The target was an E2F/DP family winged-helix DNA-binding domain-containing protein from Protostomia.

Target sequence: MNNNMDNLQSRFEKSLGLLTSRFVYLLQHSPDGILDLKAAAKALEVKQKRRIYDITNVLEGIGLIEKKTQNIVQWR

Starting antibody Fv, numbered sequentially along each chain: VH: EVQLVESGGGLVQPGGSLRLSCAASGFTLSSYGIHWVRQAPGKGLEWVASINVGGGSTSYADSVKGRFTISADTSKNTAYLQMNSLRAEDTAVYYCARSSSRPRRPTGPTGWLGYWGQGTLVTVSS VL: DIQMTQSPSSLSASVGDRVTITCRASQSVYYGLAWYQQKPGKAPKLLIYSGAFLFSGVPSRFSGSRSGTDFTLTISSLQPEDFATYYCQQALSYPPTFGQGTKVEIK

In silico complex, binder last:
Amino acid sequence: MNNNMDNLQSRFEKSLGLLTSRFVYLLQHSPDGILDLKAAAKALEVKQKRRIYDITNVLEGIGLIEKKTQNIVQWR
Amino acid sequence: EVQLVESGGGLVQPGGSLRLSCAASGFTLSSYGIHWVRQAPGKGLEWVASINVGGGSTSYADSVKGRFTISADTSKNTAYLQMNSLRAEDTAVYYCARSSSRPRRPTGPTGWLGYWGQGTLVTVSS
Amino acid sequence: DIQMTQSPSSLSASVGDRVTITCRASQSVYYGLAWYQQKPGKAPKLLIYSGAFLFSGVPSRFSGSRSGTDFTLTISSLQPEDFATYYCQQALSYPPTFGQGTKVEIK
Repeated sequence: MNNNMDNLQSRFEKSLGLLTSRFVYLLQHSPDGILDLKAAAKALEVKQKRRIYDITNVLEGIGLIEKKTQNIVQWR
Repeated sequence: EVQLVESGGGLVQPGGSLRLSCAASGFTLSSYGIHWVRQAPGKGLEWVASINVGGGSTSYADSVKGRFTISADTSKNTAYLQMNSLRAEDTAVYYCARSSSRPRRPTGPTGWLGYWGQGTLVTVSS
Repeated sequence: DIQMTQSPSSLSASVGDRVTITCRASQSVYYGLAWYQQKPGKAPKLLIYSGAFLFSGVPSRFSGSRSGTDFTLTISSLQPEDFATYYCQQALSYPPTFGQGTKVEIK
């Protein structure tokens, strides 16, 4: 396994994991379990909106959230 | 419309007892956390107690533990705060409030207090 | 317990001014912070939850931000109805704790 690729993957996973835990915290404490993704990206200071969609795609895929609209998710 | 209406406040002597009621409407009590928050005259807000009505778990501030009991009657959609062994420092306006988040098994004490009653005054004085 | 320290204790400002209130947590609360407004003789009202999110019906002139353990409530253009005392609250762990309050006076 390439040592440079392992380092890059580890840094990416750590950063995404931290962002995911922060996103889940916001969702857990949102009124009625509804979270606006534009507001979440701003609150989490995310430069690349793609990262928020990566998180929501995973969470929707494992059944923890439902996408209500393009920018709104709800905690199942 | 979510509403919370407190009642049962009044003047009581030190060592006395009083029961506060929080009548809820516009939501099902068992789906949310209910909290009592008090405010002494001219002072800030102090959390007193909370109940996760559906799960039955309760929590209390150290200053009231052993003297106050929070409870709920889901058939009347009403929460209560039984206050025993009252002290002068318990003098305050007592608010009941509902958590804003409902689906979460709260990982923290309350979540956010999105809905408040107008309060009921408890005065503990000789 | 997590201590919440607000500053300033009070301030005076004119209608139209930008007002900033700070709340500092004694340890990390992540996004576990809310802001409440309380007018004299009234119950508190939730303004901002999870550090930065506007609660339903709150005017867009209110905003919240976080930098580490420091949280800021900003009123971009103070209105006469914004005369009130403002409280922060952490709700990460028991006991939930409030800041001491900041009284905002108009004129």

All structures and binding effects described here were computed, not measured.

## Round 1: heavy L29V

The edit shortened heavy Leu29, a CDR-H1 residue with no lasting target contact. Predicted binding was essentially unchanged, and the starting design remained the running best. Valine did not engage the target either, which probably explained the indifference.

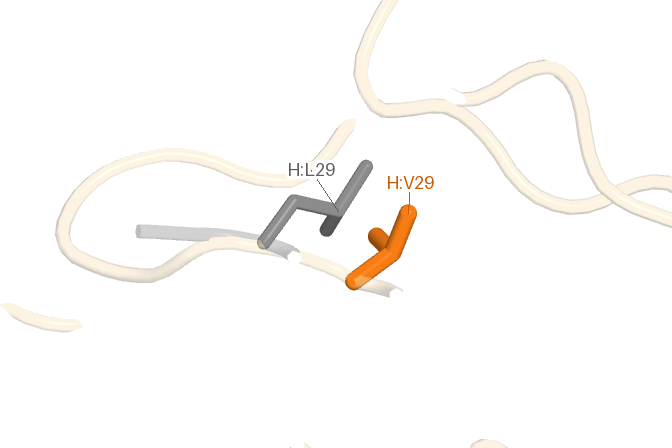
Heavy L29V, with the old side chain gray and the new one orange; target residues, blue in close-ups, are too distant to appear. The close-ups each come from a single predicted structure, whose polar contacts are dashed; the text follows the consensus of the predictions, so the two can differ.

## Round 2: light F53L

In CDR-L2, light Phe53 rested against a nonpolar target patch of Leu26, Leu35, Ala39, Ala40 and Ala43. With leucine, the modelled interaction got much stronger, making this the running best.

Light Leu53 touched target Leu26 and Ala39. Light Tyr30 gained contact with target Tyr25, and light Ala52 with target Ala43, while heavy Arg104 left target Gln28. A smaller hydrophobic side chain may have let the neighbouring loops settle closer.

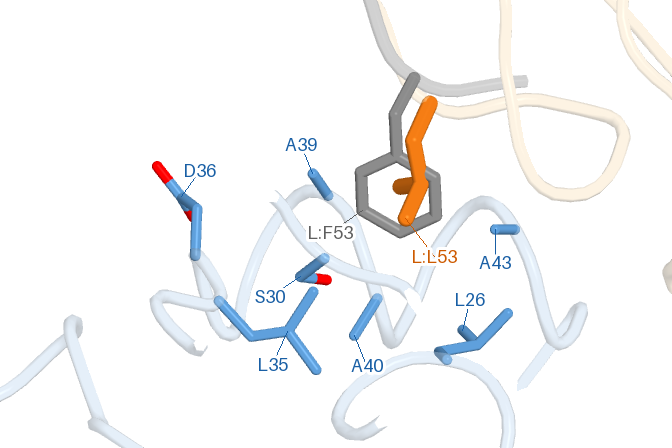
Light F53L beside target Leu26, Leu35, Ala39, Ala40 and Ala43.

## Round 3: light Y49H/L92M

Light Tyr49, a framework residue, lay against target Ser30 and Pro31, while light Leu92 in CDR-L3 grazed target Tyr25. The pair was predicted to weaken binding greatly and was dropped. No reliable pose emerged, and this round alone could not separate the edits.

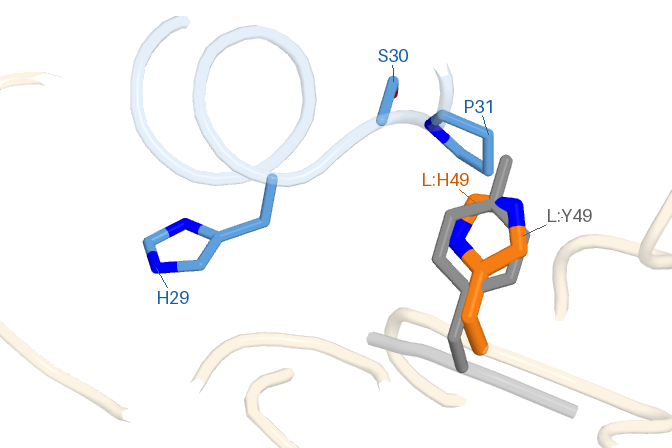
Light Y49H near target His29, Ser30 and Pro31.

## Round 4: light Y49H

Here histidine alone replaced the light Tyr49 ring that met target Ser30 and Pro31. Predicted binding fell far below the running best, so tyrosine stayed. The pose was again uncertain, and the loss did not require light L92M. Aromatic rings often stack well on proline, and the smaller, more polar histidine may have covered it poorly.

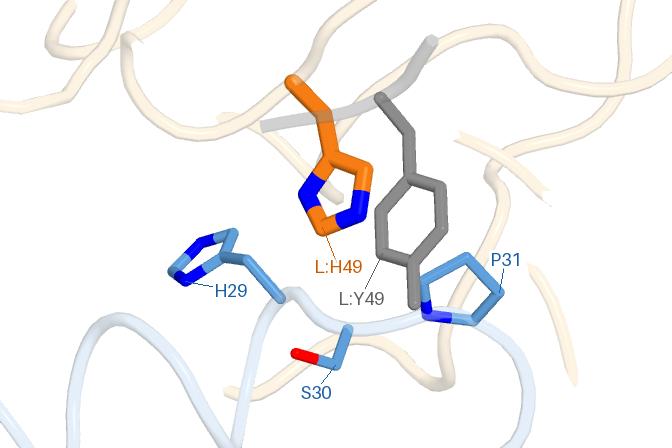
The single edit light Y49H with target His29, Ser30 and Pro31.

## Round 5: heavy R104G

This CDR-H3 edit removed the side chain of heavy Arg104, which leaned on target Trp75. The modelled interaction hardly changed, and the edit was not kept. Glycine made no persistent contact, but heavy Arg102 gained a hydrogen bond to the target Trp75 backbone, possibly compensating.

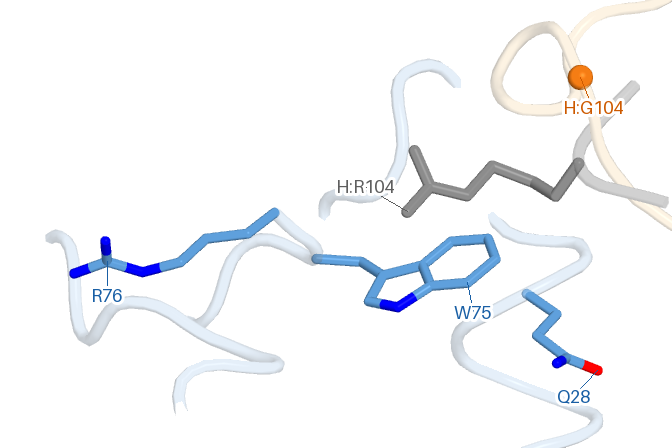
Heavy R104G with target Gln28, Trp75 and Arg76.

## Round 6: heavy S100L

Heavy Ser100 in CDR-H3 only brushed target Pro31 and Asp32. Leucine was expected to hurt binding and was set aside.

It pressed on target Pro31 and formed a backbone hydrogen bond with Asp32, while other heavy residues gained contacts with target Gln28 and Asp32. However, target Tyr25 lost its packing against light Tyr30 and its hydrogen bond to the light Gly32 backbone. The heavy chain's gains may have cost more valuable light-chain contacts.

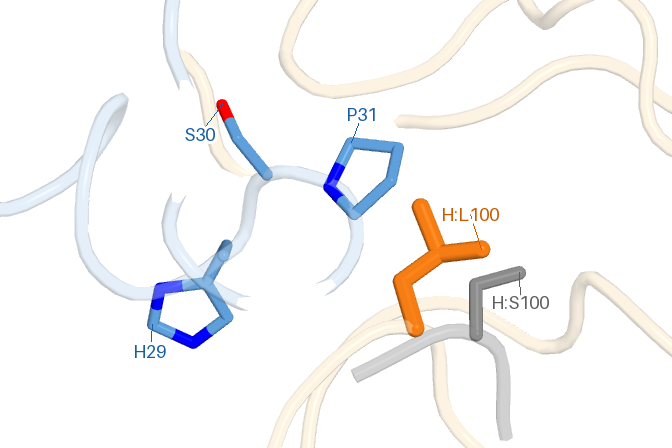
Heavy S100L beside target His29, Ser30 and Pro31.

## Round 7: light Y49I/S50K

Light Tyr49 contacted target Ser30 and Pro31, and light Ser50 in CDR-L2 skimmed target Tyr25, Leu26 and His29. Changing both sharply reduced predicted binding, so the running best stood. The variant could not be placed with confidence. Losing the ring, adding a long charged side chain, or both could have been responsible.

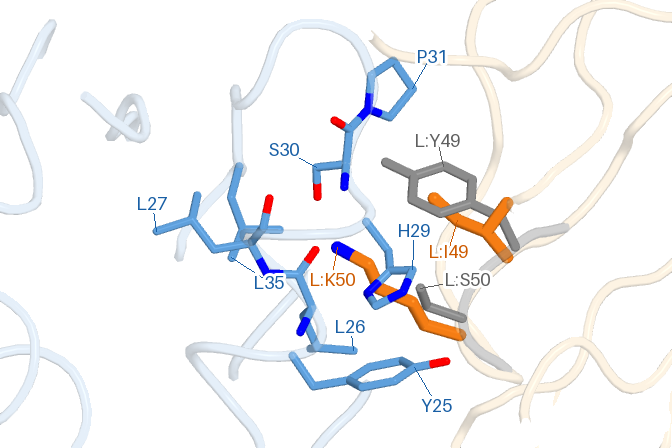
Light Y49I/S50K laid onto the earlier design's pose, near target Tyr25, Leu26, His29, Ser30 and Pro31.

## Round 8: heavy S101V/light Y30F

Heavy Ser101 in CDR-H3 lightly touched target Gln28, His29 and Ser30. Light Tyr30 in CDR-L1 lay against target Arg22 and Tyr25 and hydrogen-bonded to the Arg22 backbone. Together the edits improved predicted binding, and both entered the running best.

Heavy Val101 packed against target His29, while light Phe30 kept the ring contacts without the hydrogen bond. Added nonpolar contact may have outweighed that loss, although neither edit was tested alone.

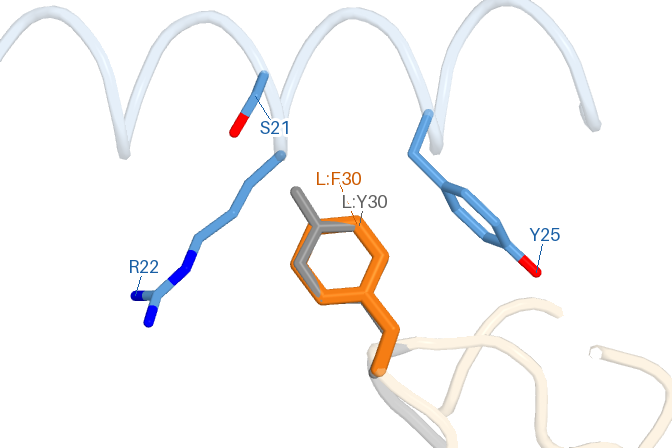
Light Y30F with target Ser21, Arg22 and Tyr25.

## Round 9: heavy R104K

Heavy Arg104, still against target Trp75, became lysine, preserving the positive charge. Predicted binding stayed about level, and arginine was retained. Lysine instead hydrogen-bonded to the target Arg76 backbone. Together with the glycine result, this suggested that the position contributed little.

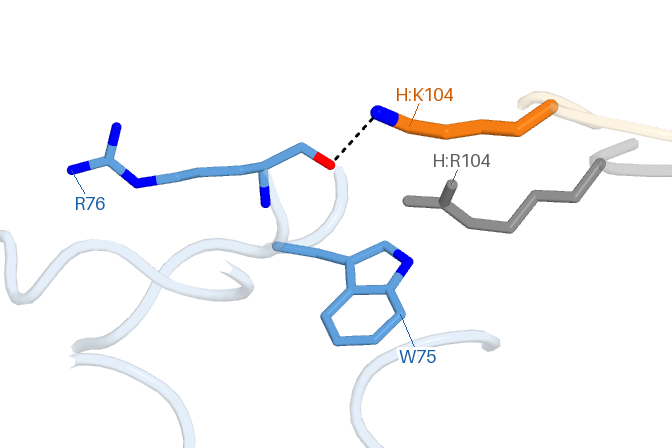
Heavy R104K near target Trp75 and Arg76.

## Round 10: heavy S100I

Isoleucine replaced heavy Ser100, at the fringe of target Pro31 and Asp32. It was expected neither to help nor to hurt, and was not adopted. It settled on target Pro31, but light Phe55 lost its packing there, as did heavy Trp112 on target His29. As with leucine, bulk here seemed to trade existing contacts for new ones.

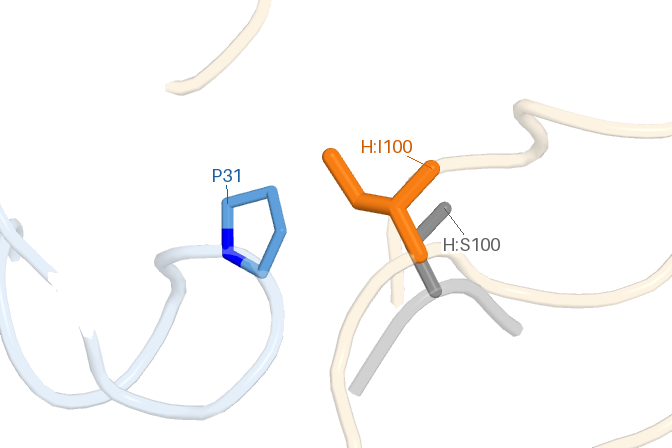
Heavy S100I beside target Pro31.

## Round 11: light Y31W

Light Tyr31 in CDR-L1 nestled among the target's helical residues Arg22, Tyr25, Leu26 and Leu44. With tryptophan, the modelled interaction got much weaker, and the edit was discarded. No dependable pose was available to explain this, but the larger ring system may not have fitted.

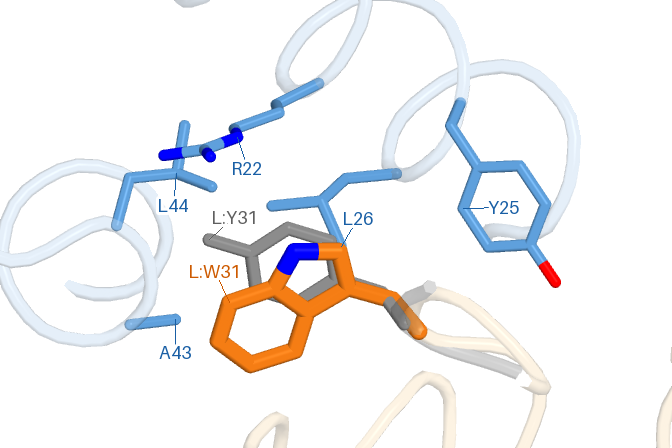
Light Y31W among target Arg22, Tyr25, Leu26, Ala43 and Leu44.

## Round 12: heavy V101N/light A52I

Heavy Val101 touched target His29, and light Ala52 in CDR-L2 touched target Ala43. The combination was predicted to weaken binding and was not carried forward. Both contacts survived, and light Ile52 also reached target Leu26, so the contacts did not explain the loss. Asparagine's polarity and isoleucine's bulk were both possible causes.

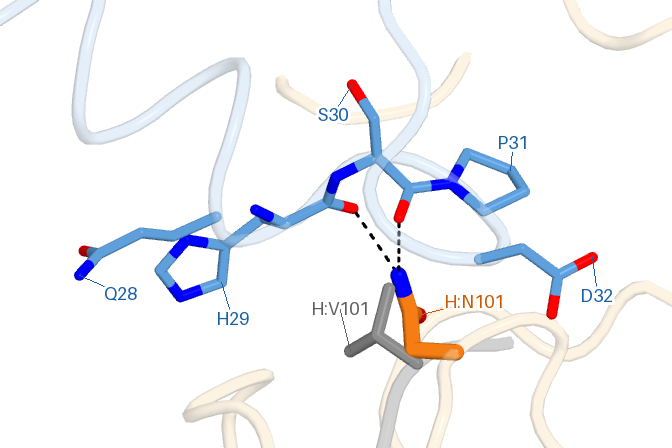
Heavy V101N near target Gln28, His29, Ser30, Pro31 and Asp32.

## Round 13: light S50Y

Light Ser50 made only glancing contact with target Tyr25, Leu26 and His29. Tyrosine greatly reduced predicted binding, leaving the running best in place. Its contacts could not be assigned reliably. The position may have had room only for a small residue, consistent with the lysine-containing pair in round 7.

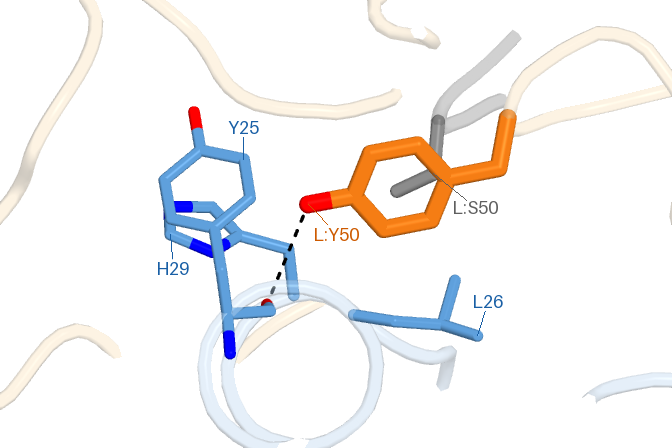
Light S50Y with target Tyr25, Leu26 and His29.

## Round 14: heavy G111T

Heavy Gly111 in CDR-H3 had no consistent target contact. Threonine was predicted to strengthen binding and joined the running best. It merely grazed target His29, so direct contact explained little. Replacing flexible glycine with a beta-branched residue may have steadied the loop.

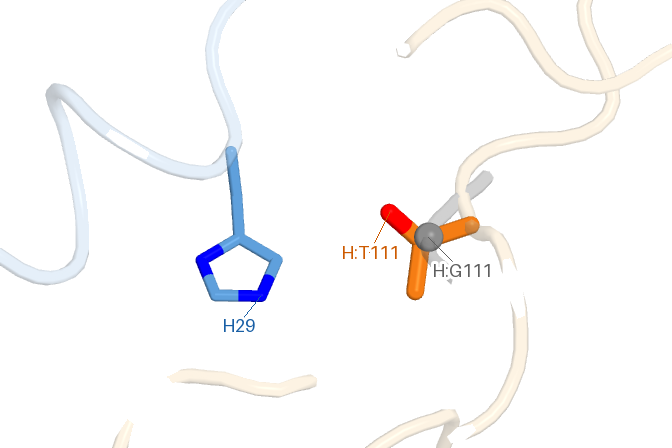
Heavy G111T near target His29.

## Round 15: heavy V101L

This edit lengthened heavy Val101, which sat against target His29. The modelled interaction got weaker, so valine stayed. Leucine kept that contact, and light Tyr49 gained one with target Ser30, leaving the loss unexplained by contacts. Valine's compact shape perhaps suited the loop better.

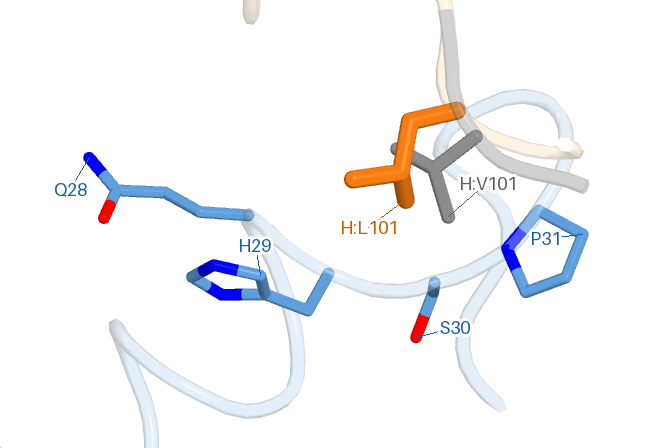
Heavy V101L beside target Gln28, His29, Ser30 and Pro31.

## What the predictions favoured

The overall best design came from round 14 and carried heavy S101V/G111T and light Y30F/F53L. Its predicted binding was far better than the starting design's, with moderate confidence in the modelled interface.

Final sequence: VH: EVQLVESGGGLVQPGGSLRLSCAASGFTLSSYGIHWVRQAPGKGLEWVASINVGGGSTSYADSVKGRFTISADTSKNTAYLQMNSLRAEDTAVYYCARSSVRPRRPTGPTTWLGYWGQGTLVTVSS VL: DIQMTQSPSSLSASVGDRVTITCRASQSVFYGLAWYQQKPGKAPKLLIYSGALLFSGVPSRFSGSRSGTDFTLTISSLQPEDFATYYCQQALSYPPTFGQGTKVEIK

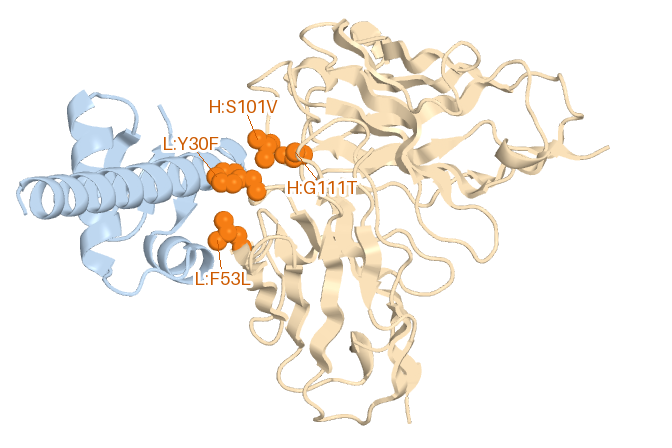
The final complex, with the target pale blue, the binder pale orange and the edited side chains as orange spheres.

On the target's helical surface, the predictions favoured aromatic rings at light 30 and 31, against target Arg22 and Tyr25, with the light Gly32 backbone hydrogen-bonded to that tyrosine. The target patch of Leu26, Ala39 and Ala43 suited modest nonpolar side chains: leucine over phenylalanine at light 53, alongside light Ala52.

Around target His29 and Pro31, they favoured tyrosine at light 49, compact valine at heavy 101 and threonine over glycine at heavy 111. Heavy Trp112 and light Phe55 also supplied contacts there but were never edited. Nor was light Arg66, whose charge lay close to that of target Arg22.

The predictions argued against histidine at light 49, tryptophan at light 31, bulk at light 50 and leucine at heavy 100 or 101, whereas heavy 104 tolerated both substitutions tried. Overall, a side chain's fit appeared to matter more than the extra contacts it could reach.